Researcher: The target is a YopT-type cysteine protease domain-containing protein from the Pseudomonas syringae group: TQPLKPPGIARMAQTVASDVAQAGRKHLLSLRFGNLQGHGIACSCEGDQFKLFDPHLGELHSSRSAAPQMLKALIDYYESLNYDVACVNEFRVS

The starting nanobody, numbered sequentially along its chain, is: DVQLVESGGGLVQAGGSLRLSCAASGFTVIDYNMYWGRQAPGKGREWVSGIWRGVDIEAYASSVKGRFTISRDNAKNTLYLQMNNLKPEDTALYYCVKSSTGTGKAIFHWSPDDYWGQGTQVTVSS

The two are predicted to dock like this:
């Protein structure tokens, strides 16, 4: 049998966005790398404005509909630095 | 023929506001990642804010978050930076930057091939 491939970055970004880019919600995200290191990110959604704070990249703003693209860009960035993103853990704060 | 013409700089007191404009020609601003950078006297160039091609995804350096707002007017092919609550440390020559690439990978900072305008001076007095 062929081995299963892991979900792609685009699917991971879409799944996370569907959970966190909902009006009135605030989350902490933990990007878990293959080397077991984590990277903490804060995000919030107020109306149609999704905001994300990454201590290394600063603050990102988008509409709710663009949140998957923003999250994919973020994951792609860390992948380009050879941080293999294995999963994203979500912790709803409000 | 790519051209970026910044304007709107000037002398302002601390706590004041300015709106910078970058009139673009030779390309369509929505098709490229666009950035604002600045260079204070005796310092290197600092990335300030960016807006992604094709979508309204905005990014802000920690030093300016909550005070600066990037936007674009696609009908006028113009990029803006609204700067509020200005501080003396915001004094710098401000540049509009057009990305050379914007496909495939996330781009959060400029690259060596990006096109820079001539800049507009912002001076914030205490």
């Amino acid at each position: 049998t062929q081995p299963l491939k892991p979900p792609g970055i685009a699917r991971m970004a879409q799944t996370v966005a569907s959970d966190v880019a909902q009006a009135g919600r605030k989350h902490l995200l933990s990007l878990r790398f293959g080397n077991l290191q984590g990277h903490g990110i804060a995000c919030s959604c107020e109306g149609d404005q999704f905001k994300l704070f990454d201590p290394h990249l600063g603050e990102l703003h988008s509409s709710r509909s663009a949140a998957p693209q923003m999250l994919k860009a973020l994951i792609d960035y860390y992948e380009s630095l050879n941080y293999d993103v294995a999963c994203v853990n979500e912790f709803r704060v409000s | 023929d790519v051209q970026l013409v910044e304007s709107g700089g000037g002398l302002v007191q601390a706590g004041g506001s300015l709106r910078l404009s970058c009139a673009a020609s030779g390309f369509t601003v929505i098709d490229y990642n666009m950035y604002w950078g600045r260079q204070a006297p005796g310092k290197g160039r600092e990335w300030v804010s960016g807006i992604w091609r094709g979508v309204d995804i905005e990014a802000y350096a920690s030093s300016v978050k909550g005070r600066f707002t990037i936007s674009r007017d696609n009908a006028k092919n113009t990029l803006y930076l609204q700067m509020n609550n200005l501080k003396p440390e915001d004094t710098a020559l401000y540049y509009c930057v057009k990305s050379s690439t914007g496909t495939g990978k996330a781009i959060f900072h400029w690259s060596p091939d990006d096109y820079w305008g001539q800049g507009t001076q912002v001076t914030v007095s205490s």

Modeller: All structures and binding outcomes here are computed predictions, not measurements.

Researcher: Could A106G+F108Y cost the binder some of its grip?

Modeller: Yes, the predicted grip loosens. In the parent's CDR3, A106 rests against target Y77, and F108 sits among target L57, L60, L74 and Y77. The candidate has no reliable pose. Losing a methyl or pushing a hydroxyl into that oily patch could each be responsible.

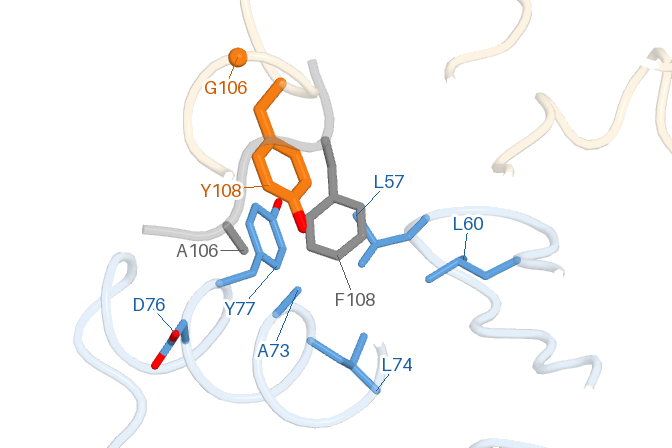
A106G+F108Y overlaid on the parent's pose near target L57, L60 and Y77, with old side chains gray, new ones orange and target residues blue. In every panel, a dashed line is a polar contact in that particular model; the discussion ignores those that don't recur across predictions.

Researcher: Is I57L+F108M likely to strengthen binding?

Modeller: No, it probably weakens it, and the binder's placement becomes uncertain. The parent's I57, in CDR2, touches target S62, A66, Q69 and M70. Both replacements stay hydrophobic, so shape may matter at one or both positions.

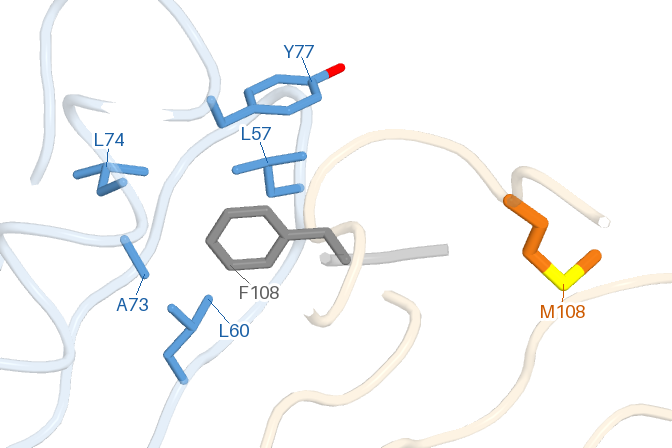
F108M overlaid on the parent's pose near target L57, L60, L74 and Y77.

Researcher: Does I57T+A59V give the target a stronger partner than the parent?

Modeller: No, a weaker one is predicted, without a dependable pose. Threonine brings a polar group to the spot beside target M70, while valine enlarges a CDR2 alanine that already meets target L60. Either could disturb the fit.

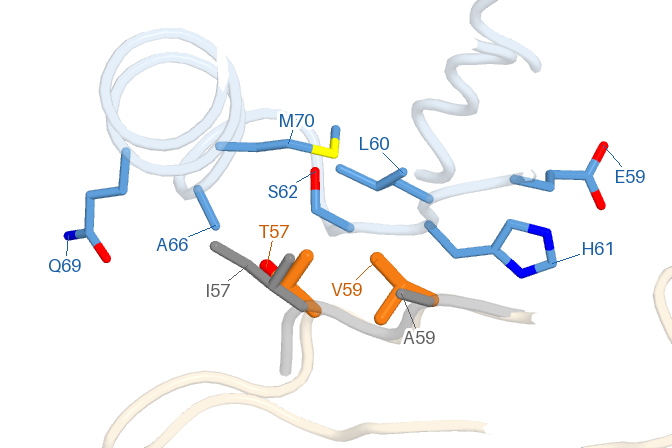
I57T+A59V overlaid on the parent's pose near target L60, A66, Q69 and M70.

Researcher: How does V55N+I57N look for binding?

Modeller: Poor; predicted binding deteriorates, and no clear pose emerges. Binder V55 only grazes target Q69, whereas I57 is well engaged. Polar amides may be poor substitutes for these hydrocarbon side chains, though their effects cannot be separated.

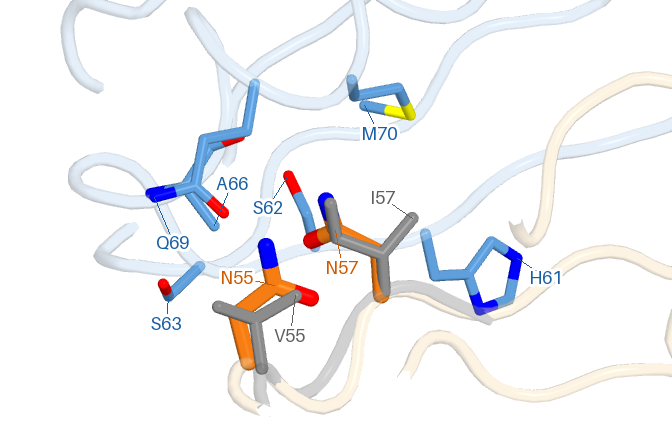
V55N+I57N overlaid on the parent's pose near target A66, Q69 and M70.

Researcher: Could I57V+K105P loosen the binder's hold?

Modeller: Yes, the modelled hold loosens, leaving the pose unresolved. Valine trims the side chain facing target A66 and M70. Binder K105 has no lasting target contact, but proline restricts the backbone and might reshape CDR3. Neither can be blamed individually.

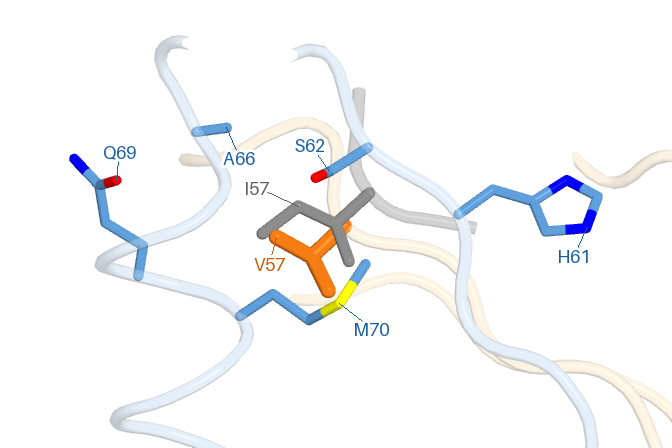
I57V near target S62, A66, Q69 and M70.

Researcher: Is G104N+A106Y likely to improve binding?

Modeller: No, it probably weakens it, and the docking is uncertain. Binder G104 makes no consistent contact, while A106 lies against target Y77. A large ring may not fit there, or asparagine may alter the loop.

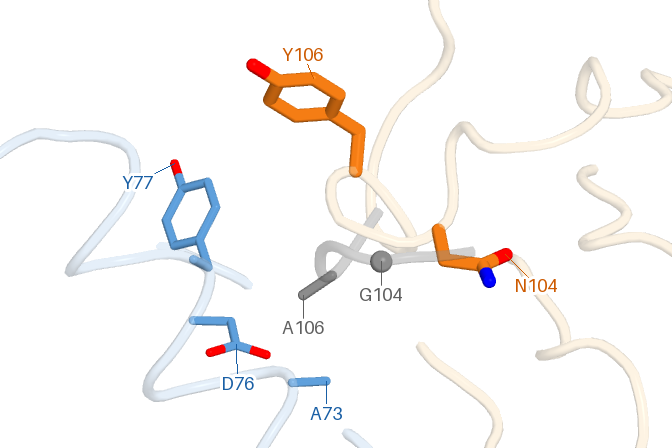
G104N+A106Y overlaid on the parent's pose near target A73, D76 and Y77.

Researcher: Does A59V alone make a stronger partner?

Modeller: No, a weaker one by prediction, again with no trustworthy pose. This isolates the change, suggesting that the space against target L60 suits alanine's methyl but not a branched side chain. The starting design remains the parent.

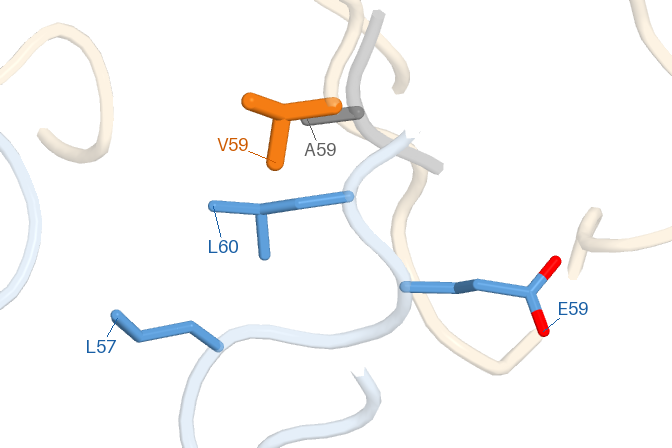
A59V near target L57, E59 and L60.

Researcher: How does E58T look?

Modeller: Promising: predicted binding improves, and this becomes the parent. Position 58 in CDR2 keeps its backbone hydrogen bond to target H61, although threonine gives up glutamate's packing against that residue, and binder F108 loses touch with target L74. The contacts don't explain the gain. Threonine favors extended backbones, so it may steady the pairing with the target's strand.

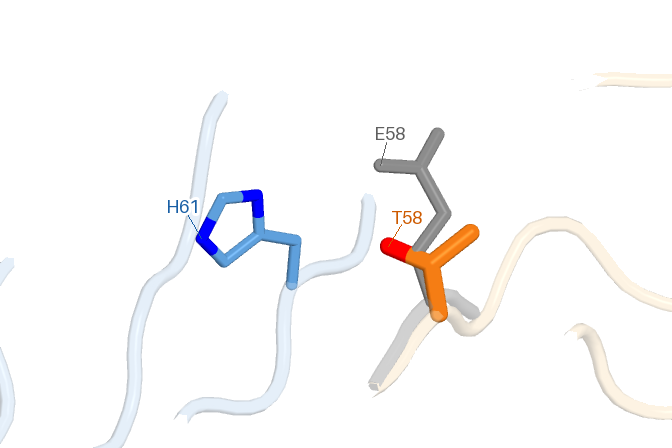
E58T beside target H61.

Researcher: Could T58I+F108I cost the new parent some grip?

Modeller: Yes, the computed grip slackens, with no settled pose. Isoleucine removes the hydroxyl from the binder residue paired with target H61. At 108, it replaces a broad ring that now spans target L57, L60, A73 and Y77. Either loss may matter.

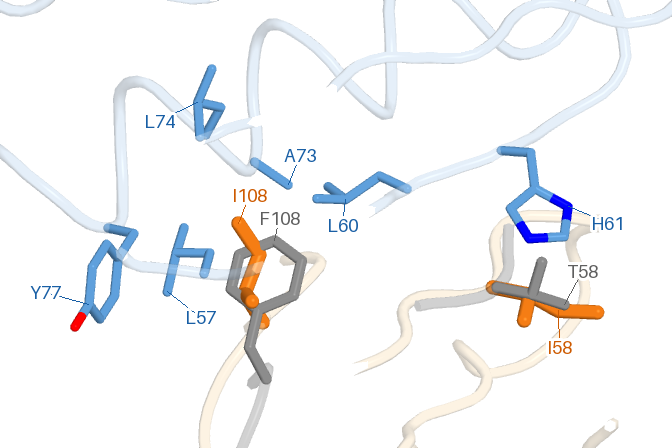
T58I+F108I near target L57, L60, H61 and Y77.

Researcher: Is V55T+D56L likely to strengthen binding?

Modeller: No, it probably weakens it, and the pose is doubtful. Both CDR2 residues make only light contact in the parent, V55 with target Q69 and D56 with target H61, S62 and S63. Leucine may suit that polar stretch badly, though threonine could also contribute.

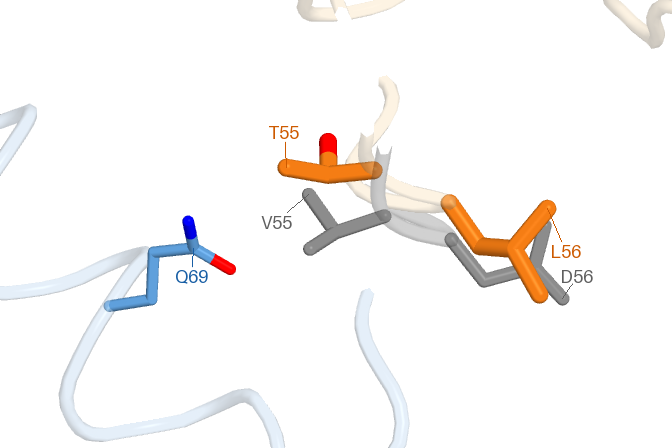
V55T+D56L near target Q69.

Researcher: Does K105D+F108L offer the target a stronger partner?

Modeller: No, the prediction is a weaker one. Binder K105 brushes target D76; aspartate gains a salt bridge to target K72 but puts a negative charge near D76. Leucine at 108 keeps target L60 while losing L57, A73 and Y77. Repulsion and lost packing plausibly outweigh the new bridge.

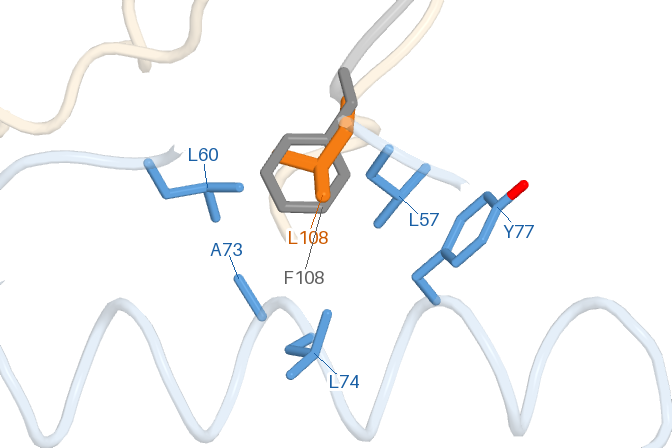
F108L near target L57, L60, A73 and Y77.

Researcher: How does W52M+G104S look for binding?

Modeller: Very promising: predicted binding improves greatly, and both changes carry forward. In CDR2, W52 leans on target Q69 and A73, yet M52 has no persistent contact in this candidate. Position 104 has none before or after, so contacts don't account for the gain. Removing a bulky ring might ease the fit, or serine might steady CDR3.

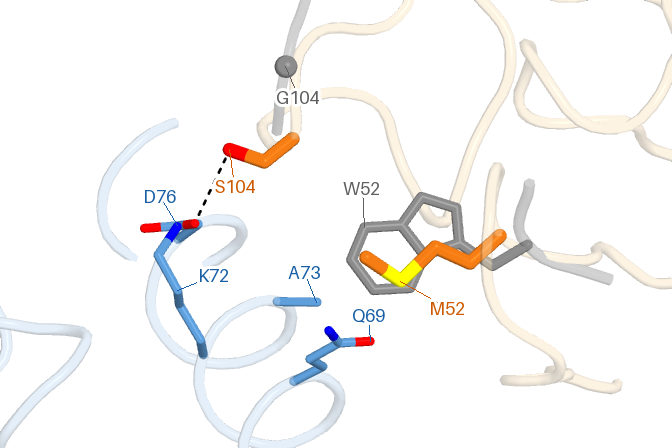
W52M+G104S near target Q69, K72, A73 and D76.

Researcher: Could T101G weaken the grip?

Modeller: No, the predicted grip stays about as before. Neither residue at this CDR3 position engages the target steadily, which fits the neutral result. The parent keeps threonine.

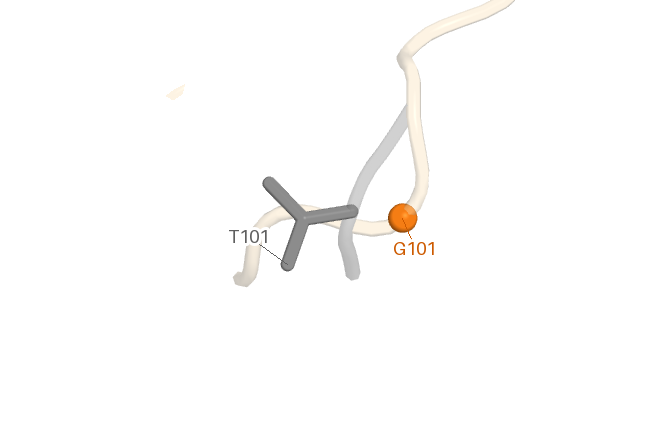
T101G, with no target residue close enough to draw.

Researcher: Is I57L on its own likely to strengthen binding?

Modeller: No, it probably weakens it. In this parent, I57 meets target A66, Q69 and M70; leucine keeps the latter pair but trades A66 for S62. The side chains are the same size, so branching next to the backbone may be what suits this spot.

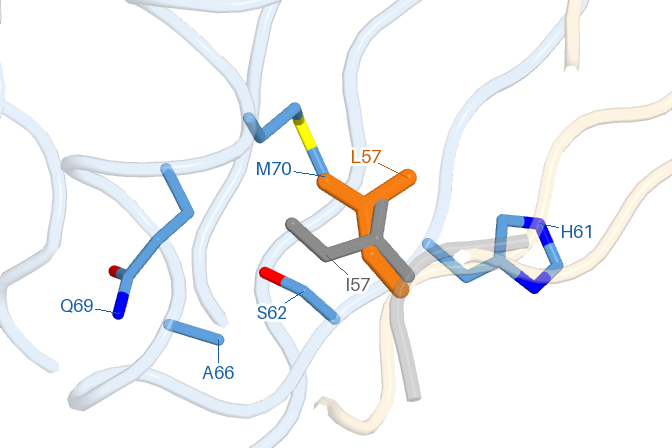
I57L near target S62, A66, Q69 and M70.

Researcher: Does I57V+I107L give the target a stronger partner?

Modeller: Yes, a stronger one is predicted, and it becomes the parent. Valine keeps the early branch and the contacts with target Q69 and M70, while releasing A66. Binder D56 gains a hydrogen bond to target S63, perhaps because the smaller neighbor lets CDR2 settle. Position 107 in CDR3 has no stable contact either way, but could act indirectly. Valine fared worse alongside K105P in the starting design, so its value may depend on context.

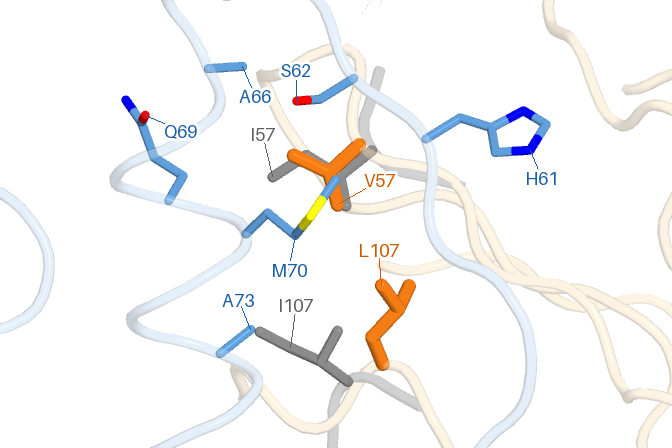
I57V+I107L near target A66, Q69, M70 and A73.

Researcher: How does S111D look?

Modeller: Unremarkable, with predicted binding essentially unchanged. Neither serine nor aspartate at this CDR3 position makes lasting contact with the target, so the charge apparently has little to act on. The parent stays.

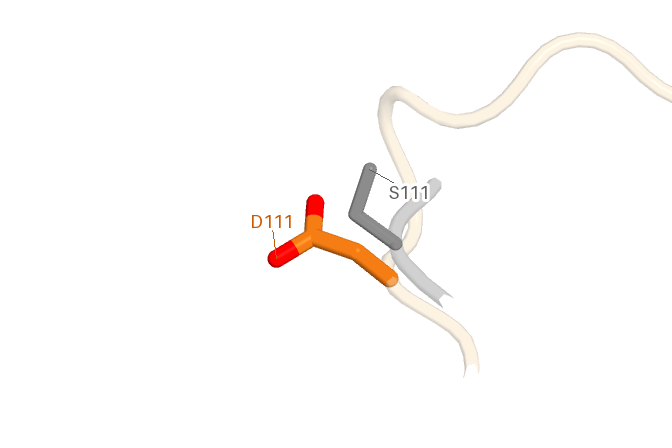
S111D, with no target residue near enough to show.

Researcher: Which design is best overall?

Modeller: The one carrying W52M+I57V+E58T+G104S+I107L, predicted to bind far better than the start and with a confidently modelled interface: DVQLVESGGGLVQAGGSLRLSCAASGFTVIDYNMYWGRQAPGKGREWVSGIMRGVDVTAYASSVKGRFTISRDNAKNTLYLQMNNLKPEDTALYYCVKSSTGTSKALFHWSPDDYWGQGTQVTVSS

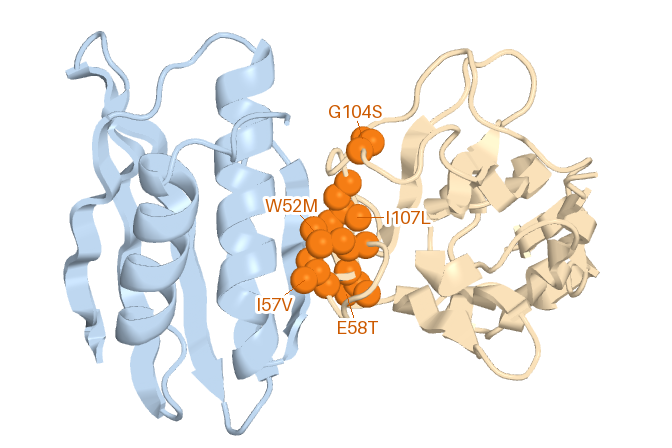
The final complex, with the target pale blue, the binder pale orange and side chains that differ from the start as orange spheres.

Researcher: What does this target want from a binder?

Modeller: The predictions favor backbone pairing along its strand, with hydrophobic packing alongside. Binder T58 and framework Y60 hydrogen-bond to the backbones of target H61 and E59, and framework K65 lies against target F53 and E59. Threonine is preferred to glutamate at binder 58, and a small alanine at 59, facing target L60.

Against the target's helix, they favor a compact, β-branched hydrophobic residue at binder 57, meeting Q69 and M70. Binder M52 and V55 also touch Q69 in the final model, while polar D56 hydrogen-bonds to target S63. In CDR3, F108 covers target L57, L60, A73 and Y77, with binder H109 also against Y77. Every candidate replacing that phenylalanine fares worse, though always alongside another change.

The predictions argue against valine at binder 59 and leucine at 57. More tentatively, since the evidence comes from paired changes, avoid polar residues at 57, bulk at 52 or 106, proline or aspartate at 105, and leucine at 56.